# Side-chain swaps in an antibody Fv against a Clostridium DUF1659 protein

The starting design was an antibody Fv with no reliably predicted position on its target, a DUF1659 domain-containing protein from Clostridium. All structures and effects on binding described here came from computational prediction, not from laboratory measurement.

Target sequence: MAVNKIAESASFSIEVRKGTDSLGNPTYSKKSFSNVKDGADPEKVLAVANAVKSVLSDETRNVYMTVSDQLVQA

Starting design: VH: QVQLVQSGAEVKKPGASVKVSCKASGYTFTDYRINWMRQAPGQGLEWMGWIDAGSGDTTYADKFQGRVTFTLDTSISTAYMELSRLRSDDTAVYYCAREGDIFDIPAYWGQGTLVTVSS VL: DVVMTQSPLSLPVTLGQPASISCRSSQSLEDDIYGFNVHWYLQKPGQSPQLLIYLAKLRASGVPDRFSGSGSGTDFTLKISRVEAEDVGVYYCMQMLEDTATFGQGTKLEIK

Binder residues carry the label VH or VL and are numbered sequentially along each chain, without an antibody numbering scheme.

## VL I33→N

Against the target, the VL I33→N form was predicted to perform better than the starting design, and it became the running best. The new asparagine in CDR-L1 lay against target F33 and hydrogen-bonded to the backbone of target S34. An isoleucine side chain cannot make such a bond, but the uncertain starting pose allowed no direct comparison of contacts.

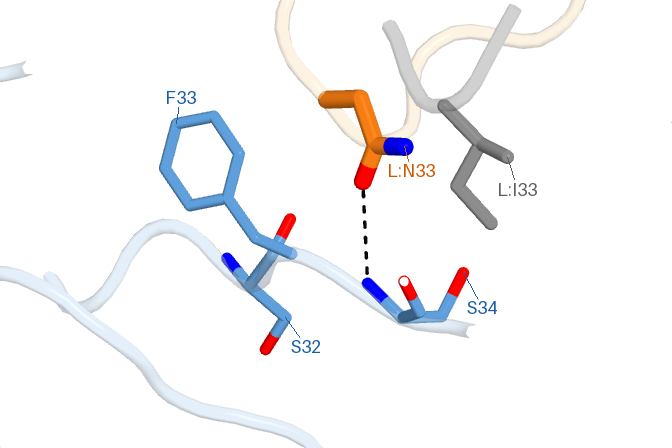
VL I33→N with the old binder laid onto the new pose, showing the old side chain in gray, the new in orange, and target S32, F33 and S34 in blue. Here and below, any dashes link polar atoms that lie close in one sampled model; the description keeps to bonds found in a majority of the models.

## VH D104→Y + VL K57→L

The VH D104→Y + VL K57→L variant was modelled to bind far tighter than the running best, and both swaps were carried forward. In CDR-H3, the tyrosine kept the aspartate's main-chain hydrogen bond with target N35. It also lay along target N35, V36 and K37 and bonded to the backbone of target D38. In CDR-L2, leucine replaced lysine against target V55.

Elsewhere, VH E99 gained a salt bridge with target K37, and VL N37 a hydrogen bond to target S34. VH D101 lost its bridge to target K44, while VH I102 and VL Y34 left target V45 and F33, respectively. A nonpolar neighbor plausibly suited target V55 better than a charged one, but neither swap could be credited alone.

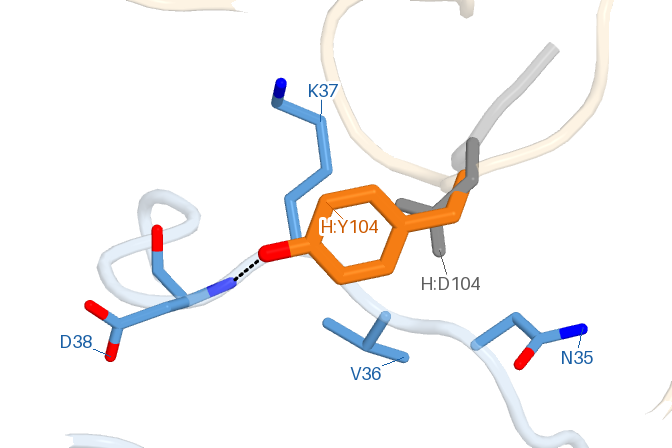
VH D104→Y beside target N35, V36, K37 and D38.

## VL N37→Y + VL L58→Y

The computed interaction of the VL N37→Y + VL L58→Y variant lost a great deal of strength against the running best. VL residue 37, in CDR-L1, traded its hydrogen bond to target S34 for contact with target N35. VL residue 58, in CDR-L2, held on to target V52 but left target A51.

Although VH D101 and VH I102 regained target K44 and V45, VH F103 lost target F12 and V48, and VH Y104 lost its main-chain bond to target N35. The added rings may have displaced CDR-H3, and neither was kept.

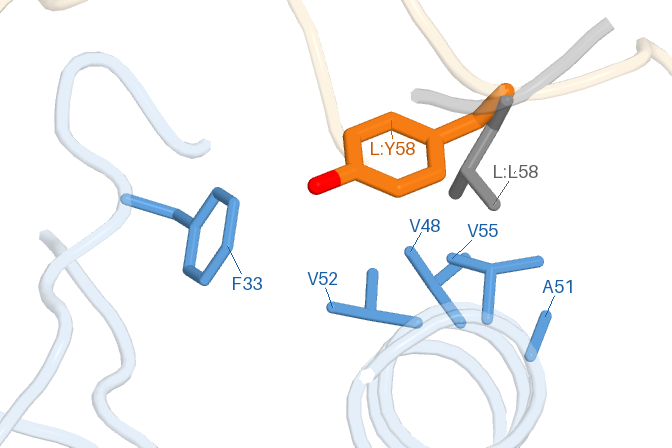
VL L58→Y with target F33, V48, A51, V52 and V55.

## VH I102→V + VL L57→I

Under VH I102→V + VL L57→I, predicted affinity held steady, leaving the running best unchanged. The valine in CDR-H3 preserved the main-chain bond with target K37 and the contact with target K44, and also met target V45 and V48. VL residue 57 still rested on target V55. A salt bridge from VH D101 to target K44 and a hydrogen bond from VL D31 to target S34 appeared without evident net benefit.

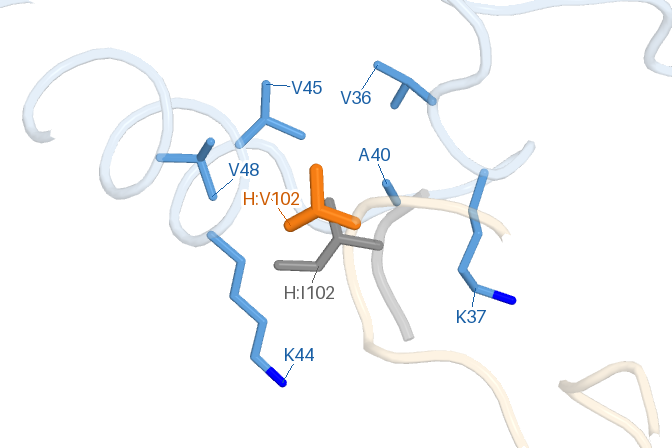
VH I102→V among target V36, K37, A40, K44, V45 and V48.

## VH I102→Y + VL M96→S

The VH I102→Y + VL M96→S form performed worse than the running best in the prediction and was set aside. Tyrosine made the same contacts with target K37 and K44 as isoleucine had. In CDR-L3, serine hydrogen-bonded to target N35, which methionine had bound through its backbone, and VL L57 gained contact with target L56. These contacts did not explain the decline or show which swap caused it.

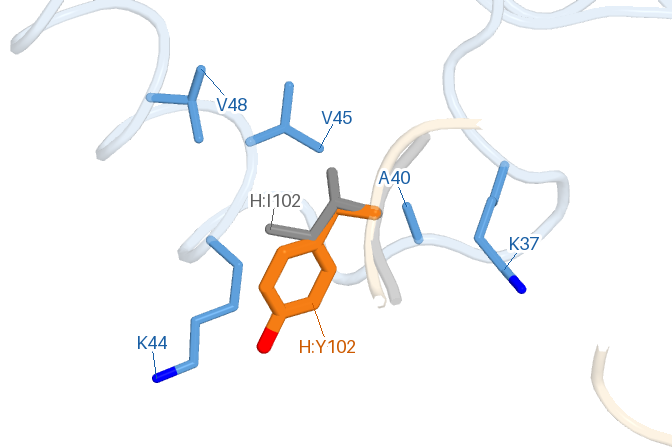
VH I102→Y with target K37, A40, K44, V45 and V48.

## VL L58→N

Compared with the running best, the VL L58→N variant was predicted to bind far more weakly, so leucine stayed. The leucine had rested on A51 and V52 of the target helix, whereas asparagine only grazed target V48 and A51. VL F36 also parted from target F33. An amide is costly to take out of water without a hydrogen-bonding partner, which probably made it a poor match for this nonpolar patch.

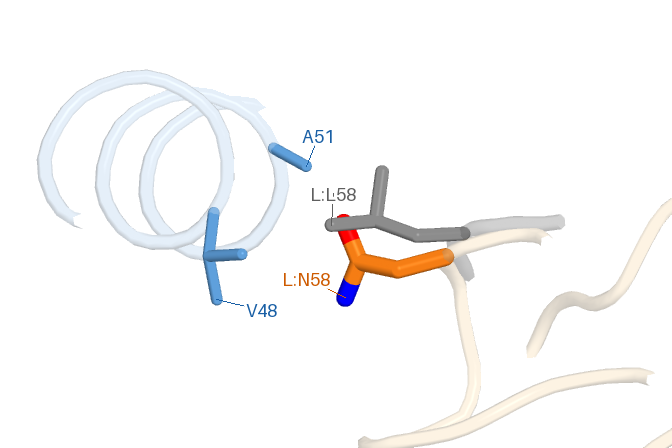
VL L58→N near target V48 and A51, with the old binder laid onto the new pose.

## VH Y104→S

The modelled interaction of the VH Y104→S variant roughly kept the strength of the running best, which remained in place. Serine retained the main-chain bond with target N35 but gave up the tyrosine's other contacts from target N35 to D38. Meanwhile VH I102 reached target V45 and V48, and VL F36 reached target L56. Either the ring contributed little or these gains made up for its removal.

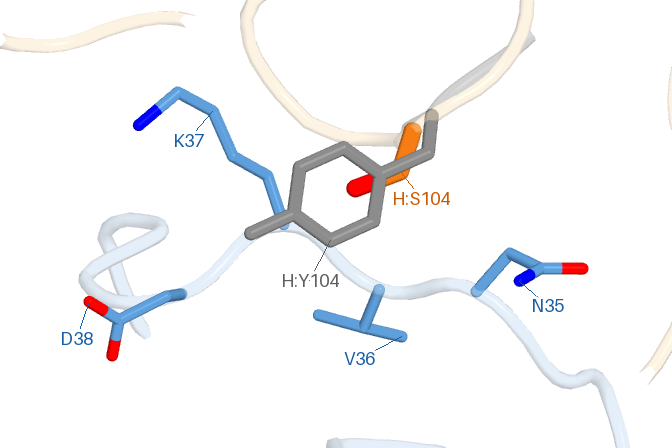
VH Y104→S alongside target N35, V36, K37 and D38.

## VH Y32→R

Under VH Y32→R, expected affinity for the target went down, and the swap was dropped. Both side chains lay against target K37 from CDR-H1, but arginine brought a positive charge close to the lysine's own. Repulsion was the likely cost, since the neutral ring had offered contact without it.

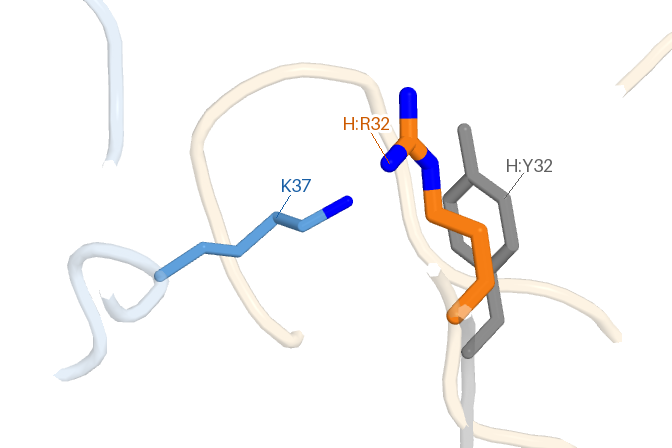
VH Y32→R next to target K37.

## VL G35→E

Against the target, the VL G35→E form was computed to perform better than the running best and took its place. The glycine in CDR-L1 had made no consistent contact. Glutamate lay against K31, on a target strand, and formed a salt bridge with it. The gain probably came from giving that lysine an oppositely charged partner long enough to reach it.

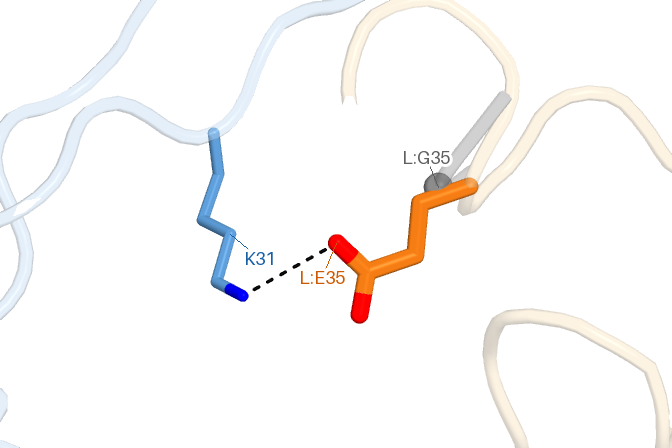
VL G35→E next to target K31.

## VH I102→L + VH Y104→R

The VH I102→L + VH Y104→R variant and the running best were predicted to bind about equally, and the pair was not adopted. Leucine reproduced the isoleucine's contacts. Arginine kept the main-chain bond with target N35 and formed a salt bridge with target D38, but left target V36 and placed a like charge near target K37. The bridge from VH E99 to that lysine disappeared, as did the packing of VL N33 against target S32. The electrostatic gains and losses may have cancelled.

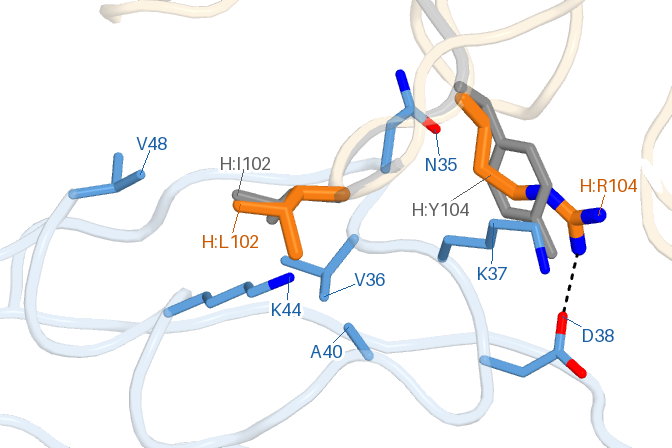
VH I102→L + VH Y104→R with target N35, V36, K37, D38, A40, K44 and V48.

## VL N33→I

The predicted interaction of the VL N33→I variant stayed about as strong as that of the running best, which kept its asparagine. The restored isoleucine lost the hydrogen bond to target S32, but touched target S32 and S34 and bonded to the latter through its backbone. VH F103 gained contact with target N35, while VL E35 no longer packed against target K31. Asparagine's earlier advantage thus seemed to depend on the surrounding sequence, which had since changed.

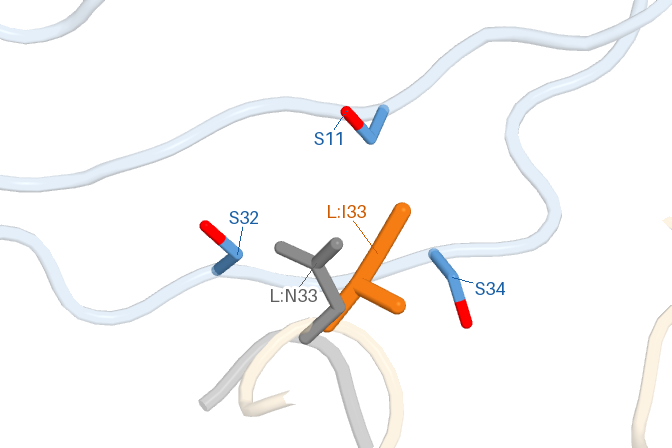
VL N33→I with target S11, S32 and S34.

## VH D31→E

Under VH D31→E, computed affinity stayed level, and the running best stood. This CDR-H1 residue bonded to target K37 through its backbone both before and after, which may explain why a longer side chain mattered little. VL N33 added a backbone hydrogen bond to target S34, and VL E35 lost its packing against target K31.

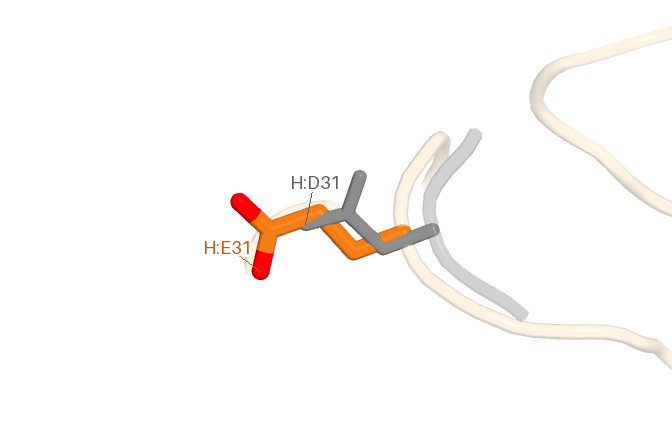
VH D31→E, with no target residue close enough to be drawn.

## VL L58→I

The VL L58→I form was predicted to perform worse than the running best and was not retained. Isoleucine touched target A51 and V52 just as leucine had, so the contacts alone gave no reason for the loss. Because the residues are isomers, shape was a plausible cause: isoleucine branches nearer the backbone and may have fitted the helix less closely.

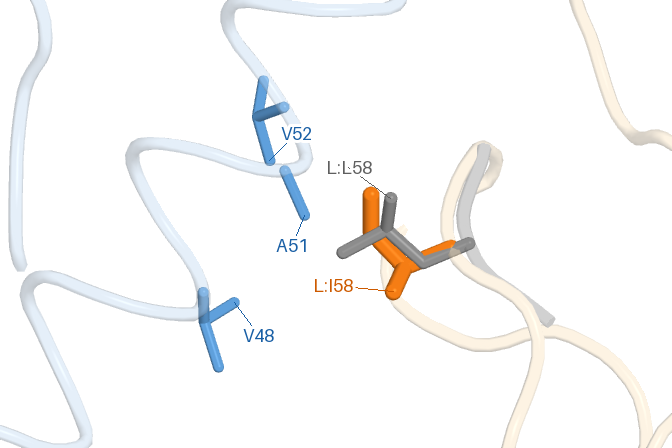
VL L58→I beside target V48, A51 and V52.

## VH Y104→N + VL L58→I

Set against the running best, the VH Y104→N + VL L58→I variant bound more weakly in the model and was discarded. Asparagine added hydrogen bonding to target N35 but gave up target V36, K37 and D38, and VH E99 lost its salt bridge with target K37. The isoleucine again met target A51 and V52. Since that swap had been unfavorable alone, it could account for the result, and the asparagine did not rescue it.

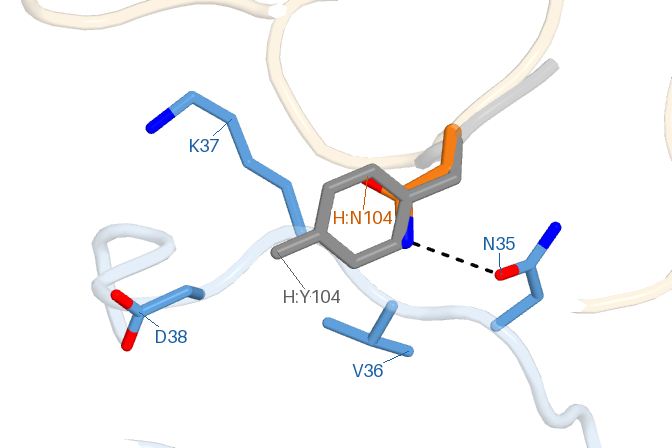
VH Y104→N with target N35, V36, K37 and D38.

## VH Y104→K + VL E35→Y

The modelled interaction of the VH Y104→K + VL E35→Y variant lost strength against the running best, and neither swap was kept. Lysine preserved the contacts with target N35 through K37 but not the bond to target D38. The new VL tyrosine found no lasting partner, so the salt bridge to target K31 vanished. VH E99 also lost its bridge to target K37, and VL N33 let go of target S32. The broken charge pairs offered a likely explanation, though the swaps were not separated.

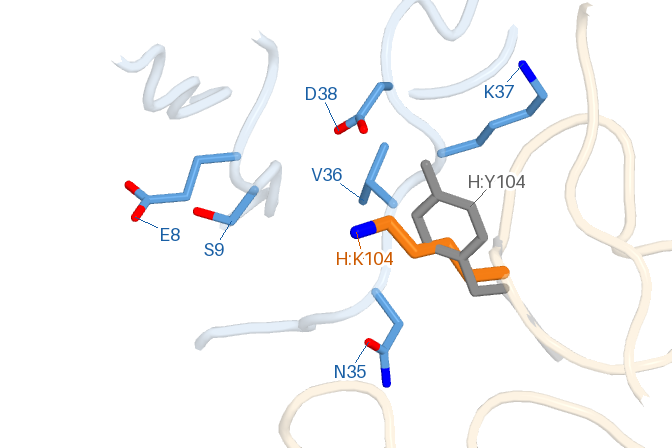
VH Y104→K with target E8, S9, N35, V36, K37 and D38.

## VL L58→V

Under VL L58→V, predicted affinity for the target fell, and leucine was retained. Valine still met target A51 and V52. VH I102 gained contact with target A40, V45 and V48, while VL E35 ceased to pack against target K31. These shifts gave no clear explanation, but valine shares isoleucine's early branch and may likewise have lacked leucine's fit.

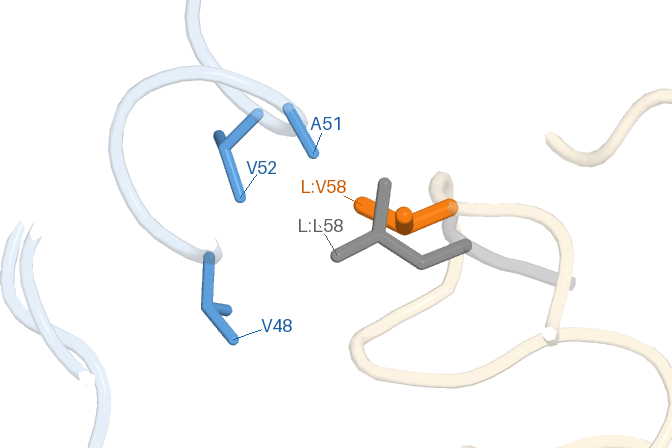
VL L58→V beside target V48, A51 and V52.

## The resulting design and the target's preferences

The best design overall carried VH D104→Y + VL I33→N + VL G35→E + VL K57→L. It was predicted to bind far better than the start, with moderate confidence in the modelled interface.

Final design: VH: QVQLVQSGAEVKKPGASVKVSCKASGYTFTDYRINWMRQAPGQGLEWMGWIDAGSGDTTYADKFQGRVTFTLDTSISTAYMELSRLRSDDTAVYYCAREGDIFYIPAYWGQGTLVTVSS VL: DVVMTQSPLSLPVTLGQPASISCRSSQSLEDDNYEFNVHWYLQKPGQSPQLLIYLALLRASGVPDRFSGSGSGTDFTLKISRVEAEDVGVYYCMQMLEDTATFGQGTKLEIK

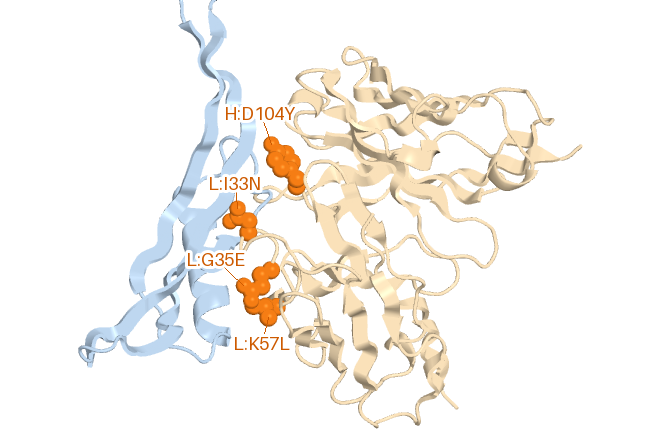
The whole final complex, with the target in pale blue, the binder in pale orange and the side chains that differ from the start as orange spheres.

On the target helix, the predictions favored nonpolar side chains of the proper shape. The clearest preference was for leucine at VL 58, against target A51 and V52. At VL 57, either leucine or isoleucine appeared to serve against target V55. VH F103, VL F36 and VL L55 supplied further nonpolar contact but were never varied.

Around the target's lysines, the predictions favored acidic or neutral partners: VL E35 for target K31, and VH Y32 with the unvaried VH E99 for target K37. Positions that held the target loop through their backbone were more permissive. VH 31 accepted either acid, VH 102 accepted valine or leucine in paired swaps, and VH 104 accepted serine as well as tyrosine. VL 33 also proved tolerant once the other swaps were present.

The changes to avoid, according to the predictions, were asparagine or a β-branched residue at VL 58, a positive charge at VH 32, and loss of the glutamate at VL 35. Tyrosines at VL 37 and VL 58 together were also disfavored, as was VH I102→Y + VL M96→S, although those swaps were judged only in pairs.